Biochemist: The target is a thioesterase from Pseudomonadota, possibly one domain of it: MEAIQDAISSIDTLQHMGLEILEANDNRLHIRMPKEGNTNHLGGVYAGAIFTLAEFPFGMMYVAKIGLSEMVPVVGEMTIRYLAPASGDLFVDIQVSDDEWDQIVQGTREKGKLKLEREIEVKDADGNVNSIIKATYFSLMLPK

The starting nanobody, numbered sequentially along its chain, is: EVQLVESGGGLVQAGGSLRLSCVASGIGFISYVMAWYRQPPGNERDWVATIDYFGPESADSVKGRFTVSRDNAKNTLYLQMNSLEPEDTATYYCWDVIEEIWGQGTLVTVSS

Predicted complex (target, then binder):
Amino acid sequence: MEAIQDAISSIDTLQHMGLEILEANDNRLHIRMPKEGNTNHLGGVYAGAIFTLAEFPFGMMYVAKIGLSEMVPVVGEMTIRYLAPASGDLFVDIQVSDDEWDQIVQGTREKGKLKLEREIEVKDADGNVNSIIKATYFSLMLPK
Amino acid sequence: EVQLVESGGGLVQAGGSLRLSCVASGIGFISYVMAWYRQPPGNERDWVATIDYFGPESADSVKGRFTVSRDNAKNTLYLQMNSLEPEDTATYYCWDVIEEIWGQGTLVTVSS
């Protein structure tokens, strides 16, 4: 989706990460982060880059799908567990069904502030889980 | 304690332009998600525009004429209003989505 590519390109940190969008639509955002350009001082993958890779995709999908006229997303908490050293590129694959989008919109309208919890896996090229993120977002009704 | 202060309102002829500003007073900062609202005389408050780190969205009624932007170095939210019409007459408010606070408002009057 061109809107997501444009948003990534407009954010300096994300642009510098060299991200490759593998698929982007209302229901899926699949991204590769190259190891090159995201290394720490010891030649491994910088832990902050892994966190950033996991952090930004859901908010972008939310804004692209729902917009900002009625409700908005806010990051509450994110906890990351780094399970293995990264030896290469890392991937995130966020999938949100149409039913899940509907539940977010309906729940936000009903409650005013809807807590959303997601578990996000960052995987290597072989499909092995490198890191696990437990994310808490809030979907907030804008005032009338 | 943070207070939002709008400025830049006034009387303008139809077809004219104004730029509204919203700044946090004291040592506070405006949040990364901010919105503009307006309340026409004798009517309910209407959403005008929202901006977050993915960029802005504006109401259909002002799309193409109003632009929301921010300057984080100046801790300021802006609303550029072009091609103003008498129906744009309202008190304009900024809303900090995270702190859940309103500004006091700035009056815009568009004469025909």
């Amino acid at each position: 989706m061109e809107a997501i590519q444009d948003a990534i390109s407009s954010i300096d940190t994300l642009q510098h990460m060299g991200l490759e969008i593998l698929e982007a639509n209302d229901n899926r955002l699949h991204i590769r982060m190259p190891k090159e350009g995201n290394t720490n001082h010891l030649g491994g993958v910088y832990a902050g880059a892994i966190f950033t890779l996991a952090e930004f995709p859901f908010g972008m999908m939310y804004v692209a799908k729902i917009g900002l006229s009625e409700m908005v997303p806010v990051v509450g908490e994110m906890t990351i567990r780094y399970l293995a050293p990264a030896s290469g590129d890392l991937f995130v694959d966020i999938q949100v069904s149409d039913d899940e989008w509907d539940q977010i919109v309906q729940g936000t309208r009903e409650k005013g502030k809807l807590k959303l919890e997601r578990e996000i896996e960052v995987k290597d090229a072989d499909g092995n889980v490198n890191s696990i993120i437990k994310a808490t977002y809030f979907s907030l009704m804008l005032p009338k | 304690e943070v207070q939002l202060v709008e400025s830049g309102g006034g009387l303008v002829q139809a077809g004219g332009s104004l730029r509204l500003s919203c700044v946090a007073s004291g040592i506070g900062f405006i949040s990364y998600v901010m919105a503009w609202y307006r309340q026409p005389p004798g009517n309910e408050r209407d959403w005008v525009a929202t901006i977050d780190y993915f960029g802005p969205e504006s109401a259909d009624s002002v799309k193409g004429r109003f632009t929301v932007s921010r300057d984080n170095a100046k801790n300021t939210l802006y609303l550029q209003m072009n091609s103003l019409e008498p129906e744009d007459t309202a008190t304009y408010y900024c809303w900090d989505v995270i702190e859940e606070i309103w500004g006091q408002g700035t009056l815009v009057t568009v004469s025909s």

Structural biologist: Every structure and binding outcome here comes from computation, not from measurement.

Biochemist: The first trial is Thr50Ala, in the nanobody's CDR2. What does it do?

Structural biologist: Thr50 rests against the target's Leu68 and hydrogen-bonds to its backbone. Alanine is expected to hurt badly. The nanobody can no longer be placed reliably, perhaps because alanine lacks both the hydroxyl and the branched shape.

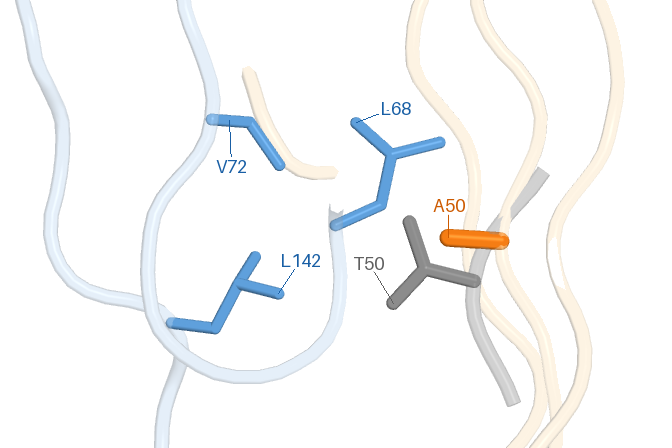
Thr50Ala near the target's Leu68, Val72 and Leu142, with the old side chain gray, the new one orange and target residues blue. Here and below, any dashes link polar atoms that lie close in one sampled model; the text goes by what most predictions agree on, which may be fewer bonds.

Biochemist: What about Val33Gln in CDR1 with Tyr53His in CDR2?

Structural biologist: Val33 touches the target's Val72, and Tyr53 its Ile11. The pair is expected to hurt severely, leaving the binding position uncertain. Both put more polar groups beside hydrophobic residues, but either could be responsible.

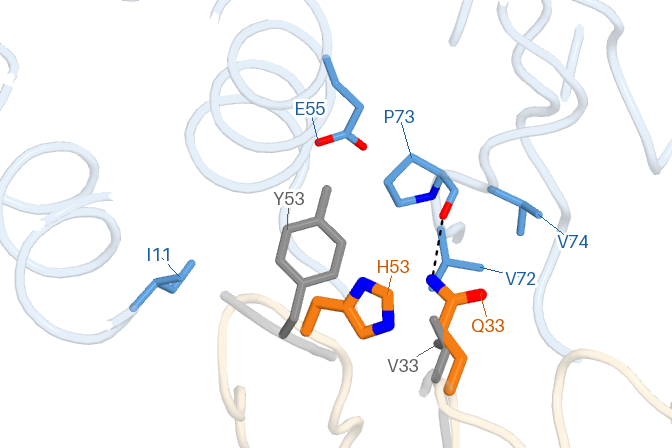
Val33Gln and Tyr53His with the target's Ile11, Glu55, Val72, Pro73 and Val74.

Biochemist: And Phe54Ile, also in CDR2?

Structural biologist: Phe54 lies against the target's Ile11 and the helical residues Gly59, Met60 and Val63. Little change is expected. Isoleucine keeps only Gly59 and Met60, which suggests that a ring is not essential here.

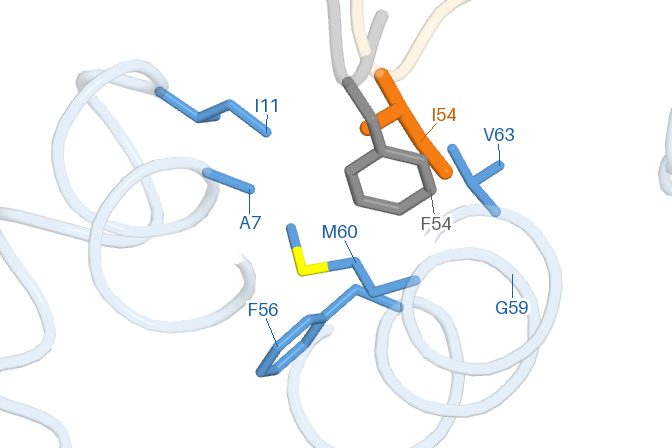
Phe54Ile with the target's Ile11, Phe56, Gly59, Met60 and Val63.

Biochemist: How does Thr50Asn fare?

Structural biologist: It replaces the threonine bonded to the target's Leu68, and is expected to hurt a great deal. No dependable complex emerges. Asparagine can form hydrogen bonds too, so polarity alone seems insufficient.

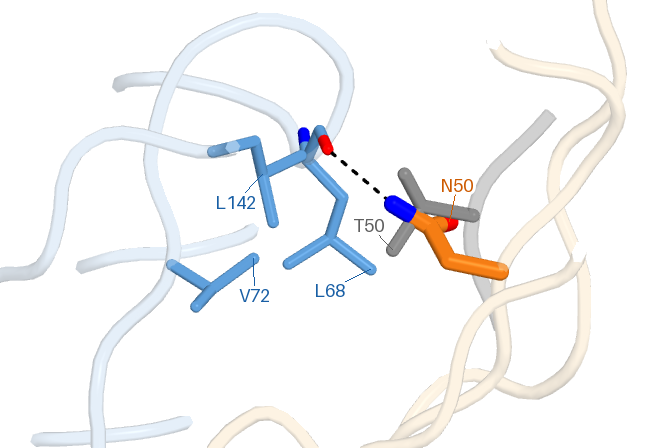
Thr50Asn beside the target's Leu68, Val72 and Leu142.

Biochemist: And Thr50Met?

Structural biologist: The same contact with the target's Leu68 is at stake. This is also expected to hurt heavily, with no settled placement. A long hydrophobic side chain apparently cannot stand in for threonine's compact shape and hydroxyl.

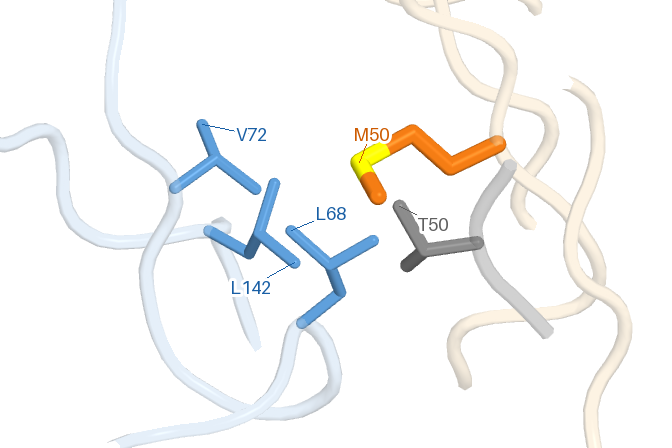
Thr50Met beside the target's Leu68, Val72 and Leu142.

Biochemist: What happens with Gly55Asp and Glu57Lys in CDR2?

Structural biologist: The nanobody's Gly55 only grazes the target's Leu68, while Glu57 contacts it and bonds to its backbone. Together they are expected to hurt, and the model is unsure where the nanobody sits. Losing glycine's flexibility or reversing the charge at 57 could each explain that.

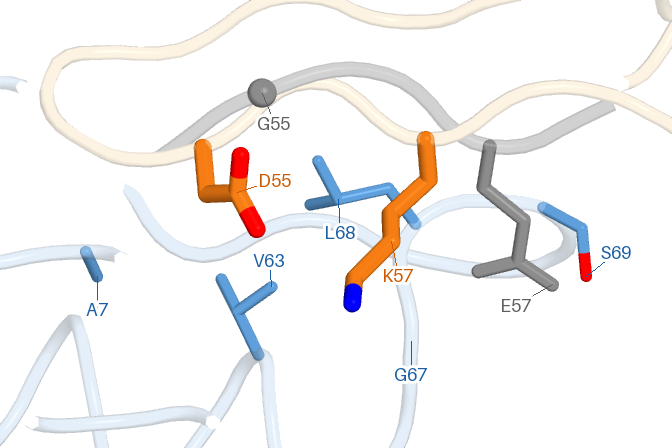
Gly55Asp and Glu57Lys near the target's Val63, Gly67, Leu68 and Ser69.

Biochemist: What of Trp95Met, in CDR3?

Structural biologist: Trp95 leans on the target's Pro143. The swap is expected to make little difference. Methionine still reaches the proline, so a flexible hydrophobic side chain seems adequate.

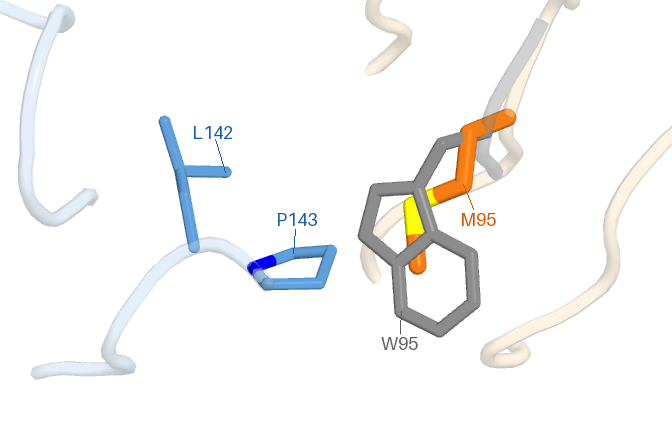
Trp95Met with the target's Leu142 and Pro143.

Biochemist: Then Phe54Leu together with Val97Leu in CDR3?

Structural biologist: Phe54 covers the target's Ile11, Gly59, Met60 and Val63, and Val97 meets its Leu142. This combination is expected to hurt greatly, and yields no trustworthy arrangement. Since isoleucine is tolerated at 54, crowding at 97 is plausible, but leucine's different branching at 54 could also matter.

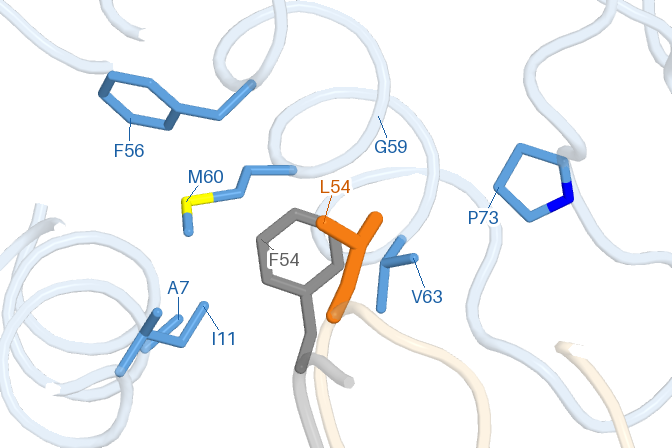
Phe54Leu with the target's Ile11, Phe56, Gly59, Met60, Val63 and Pro73.

Biochemist: How about Asp52Ser with Glu57Arg?

Structural biologist: Both CDR2 residues touch the target's Leu68, and Glu57 bonds to its backbone. The mutations are expected to hurt, and the docking becomes unreliable. A positive charge at 57 again accompanies a setback, though never in isolation.

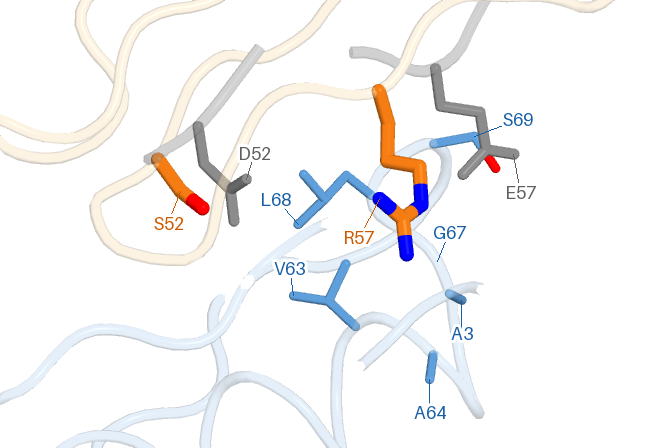
Asp52Ser and Glu57Arg near the target's Val63, Gly67, Leu68 and Ser69.

Biochemist: What do Tyr53Ser and Phe54Tyr do?

Structural biologist: Both original rings touch the target's Ile11, and Phe54 also meets Gly59, Met60 and Val63. The pair is expected to help, and this design becomes the current lead. Ser53 only brushes Ile11, while Tyr54 keeps the helix contacts and adds a hydrogen bond to the target's Glu55. The nanobody's framework Trp47 also gains contact with Leu68. The new bond is an attractive explanation, but the smaller residue at 53 may contribute.

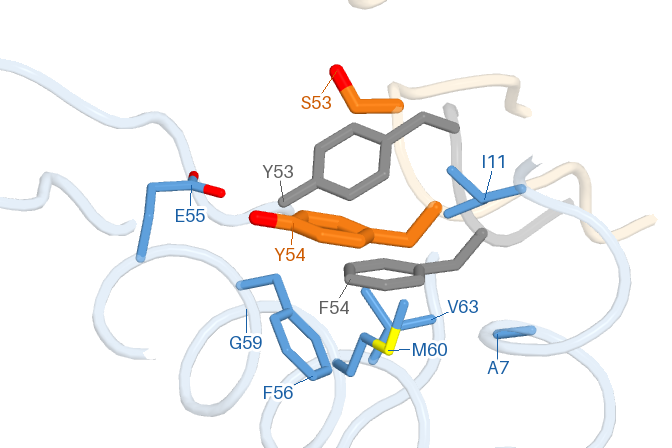
Tyr53Ser and Phe54Tyr with the target's Ile11, Glu55, Gly59, Met60 and Val63.

Biochemist: And Asp52Ser alone, on that design?

Structural biologist: Asp52 sits against the target's Leu68. Serine is expected to help, so it joins the current lead. It keeps that contact, and the nanobody's Tyr54 now reaches the target's Pro73. A small, neutral residue probably suits the leucine better than a carboxylate does. This casts suspicion on Arg57 in the earlier pairing, although the background differs.

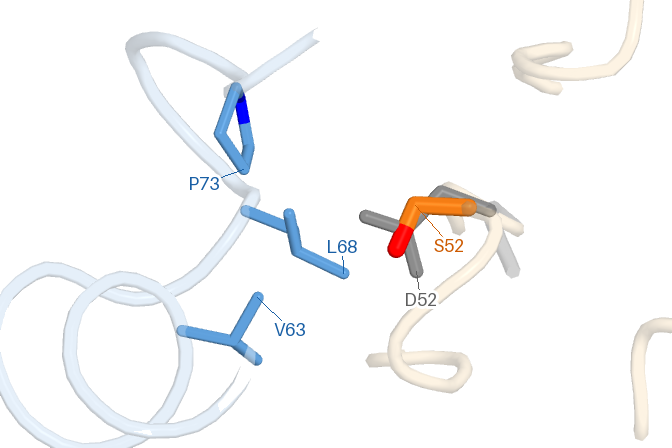
Asp52Ser with the target's Val63, Leu68 and Pro73.

Biochemist: What about Tyr32Phe in CDR1 with Gly55Asn?

Structural biologist: Tyr32 bonds to the backbone of the target's Val75 in the starting design, but has no steady partner in the current lead. Gly55 skims Leu68. These mutations are expected to hurt sharply.

Phe32 meets the target's Val74, and Asn55 touches Ala7 and bonds to Ser10. However, Tyr54, while gaining Val63, loses Phe56 and its bond to the target's Glu55, and Ser52 leaves Leu68. CDR2 may have shifted, trading useful contacts for poorer ones, though neither mutation can be singled out.

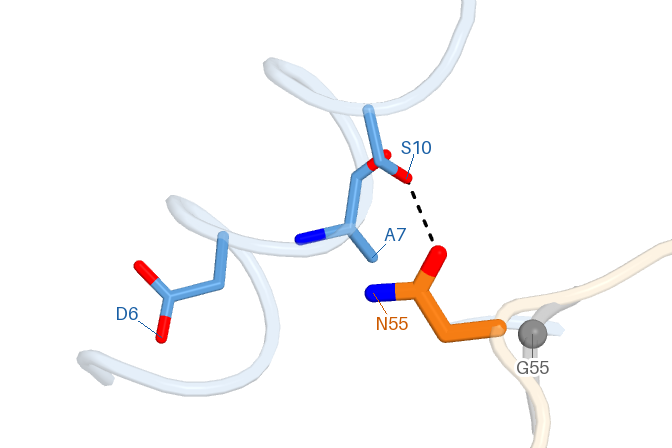
Gly55Asn with the target's Asp6, Ala7 and Ser10.

Biochemist: And Val33Ile with Tyr54Lys?

Structural biologist: Val33 contacts the target's Val72. Tyr54 bonds to the target's Glu55 and nestles among Phe56, Gly59, Met60 and Pro73. The pair is expected to hurt considerably, and no clear binding mode remains. Lysine could in principle pair with the glutamate, but it brings a charge into a largely hydrophobic site. Extra bulk at 33 may also interfere.

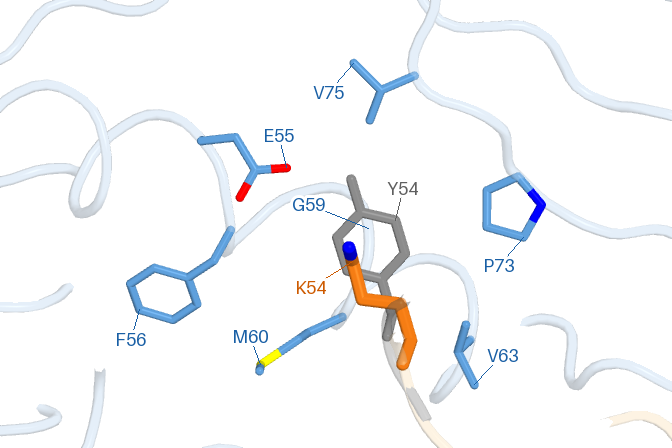
Tyr54Lys with the target's Glu55, Phe56, Gly59, Met60 and Pro73.

Biochemist: How do Val33Ala and Glu57Asp fare?

Structural biologist: Val33 lies against the target's Val72, while Glu57 touches Gly67 and Leu68 and bonds to the leucine's backbone. This pair is expected to help, and both enter the current lead. Ala33 only lightly contacts Val72 and Val74. Asp57 keeps the Leu68 contact and bond, and the nanobody's Trp47 gains its own bond to that backbone. Shorter side chains may let the surfaces settle closer, but the credit cannot be divided.

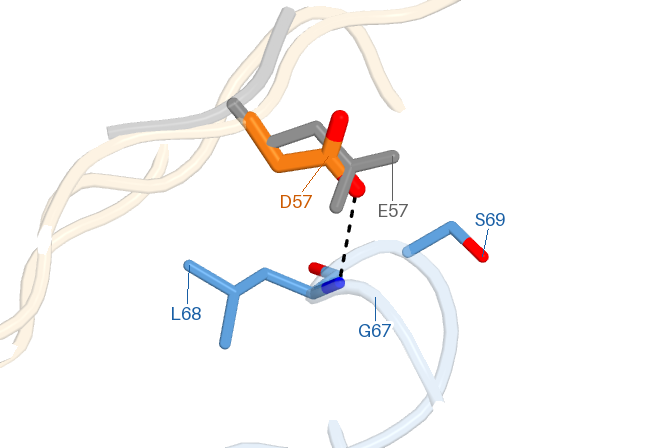
Glu57Asp with the target's Gly67, Leu68 and Ser69.

Biochemist: What comes of Phe29His in CDR1 with Ile98Leu in CDR3?

Structural biologist: Phe29 has no consistent target contact, and Ile98 touches the target's Val74. The expected effect is negligible, so neither is kept. His29 also lacks a steady partner, and Leu98 preserves the Val74 contact, presumably because it offers similar hydrophobic bulk.

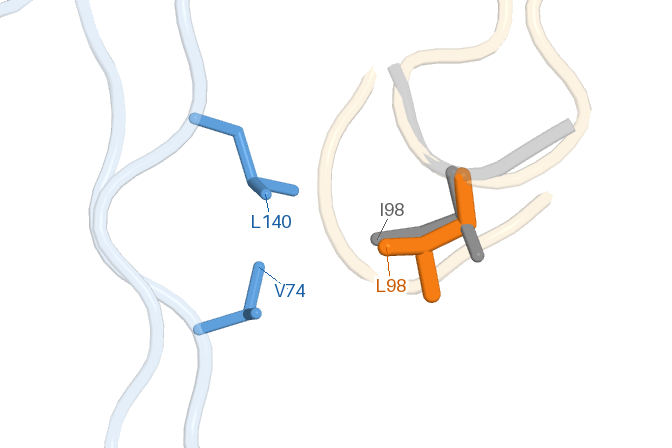
Ile98Leu with the target's Val74 and Leu140.

Biochemist: And Thr50Phe with Trp95Tyr?

Structural biologist: Thr50 holds the target's Leu68 through contact and a backbone bond, and Trp95 rests on Pro143. Together the mutations are expected to hurt badly, leaving the complex poorly defined. Phe50 is the likelier cause, since every other replacement there fares poorly while 95 accepts methionine, but tyrosine is not cleared.

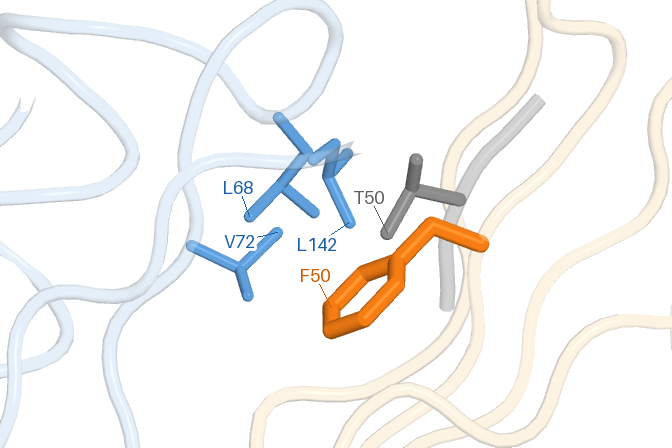
Thr50Phe beside the target's Leu68, Val72 and Leu142.

Biochemist: What about Tyr32Ser with Ile98Leu?

Structural biologist: Tyr32 has no stable partner, and Ile98 meets the target's Val74. They are expected to leave binding about the same, and the current lead stands. Ser32 grazes Val74, Leu98 retains it, and the nanobody's Ala33 makes fuller contact with Val72. The ring at 32 seems dispensable in this background.

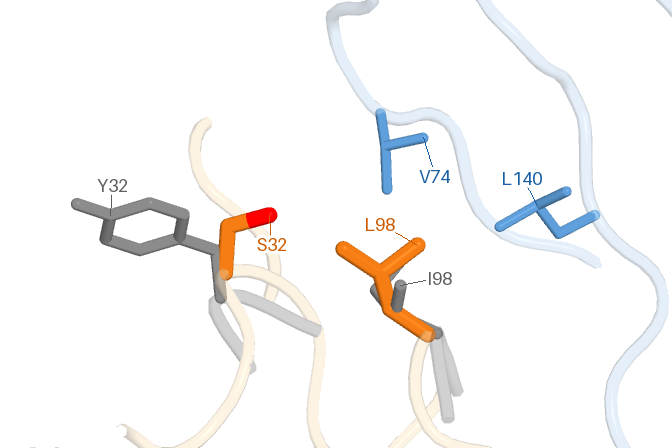
Tyr32Ser and Ile98Leu with the target's Val74 and Leu140.

Biochemist: Which design is best overall?

Structural biologist: The one carrying Val33Ala, Asp52Ser, Tyr53Ser, Phe54Tyr and Glu57Asp. It is predicted to bind far better than the start, with a confidently modelled interface.

Its sequence is: EVQLVESGGGLVQAGGSLRLSCVASGIGFISYAMAWYRQPPGNERDWVATISSYGPDSADSVKGRFTVSRDNAKNTLYLQMNSLEPEDTATYYCWDVIEEIWGQGTLVTVSS

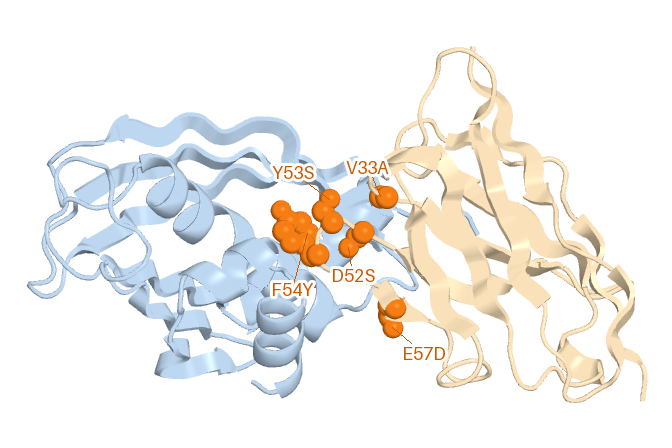
The final complex, with the target pale blue, the nanobody pale orange and side chains that differ from the start as orange spheres.

Biochemist: So what does this target want from a binder?

Structural biologist: The predictions favor a close fit around the target's Leu68. The nanobody's Trp47, Thr50 and Asp57 touch it and bond to its backbone, with a small, neutral Ser52 alongside. At 54 they favor tyrosine, whose ring suits the target's Phe56, Gly59, Met60, Pro73 and Val75 and whose hydroxyl can reach Glu55. Small residues at 33 and 53 fit well, though each arrives with another mutation.

Elsewhere, hydrophobic contact dominates. The nanobody's Tyr37, Trp95 and Trp102 surround the target's Pro143, with Tyr37 also bonding to its backbone. Val97 meets the target's Val72, Leu140 and Leu142, and Ile98 meets Val74. Methionine at 95 and leucine at 98 appear acceptable.

Above all, the predictions argue against replacing Thr50. More tentatively, because the evidence comes from paired mutations, they disfavor a positive charge at 54 or 57, larger side chains at 33 or 97, and giving up Gly55.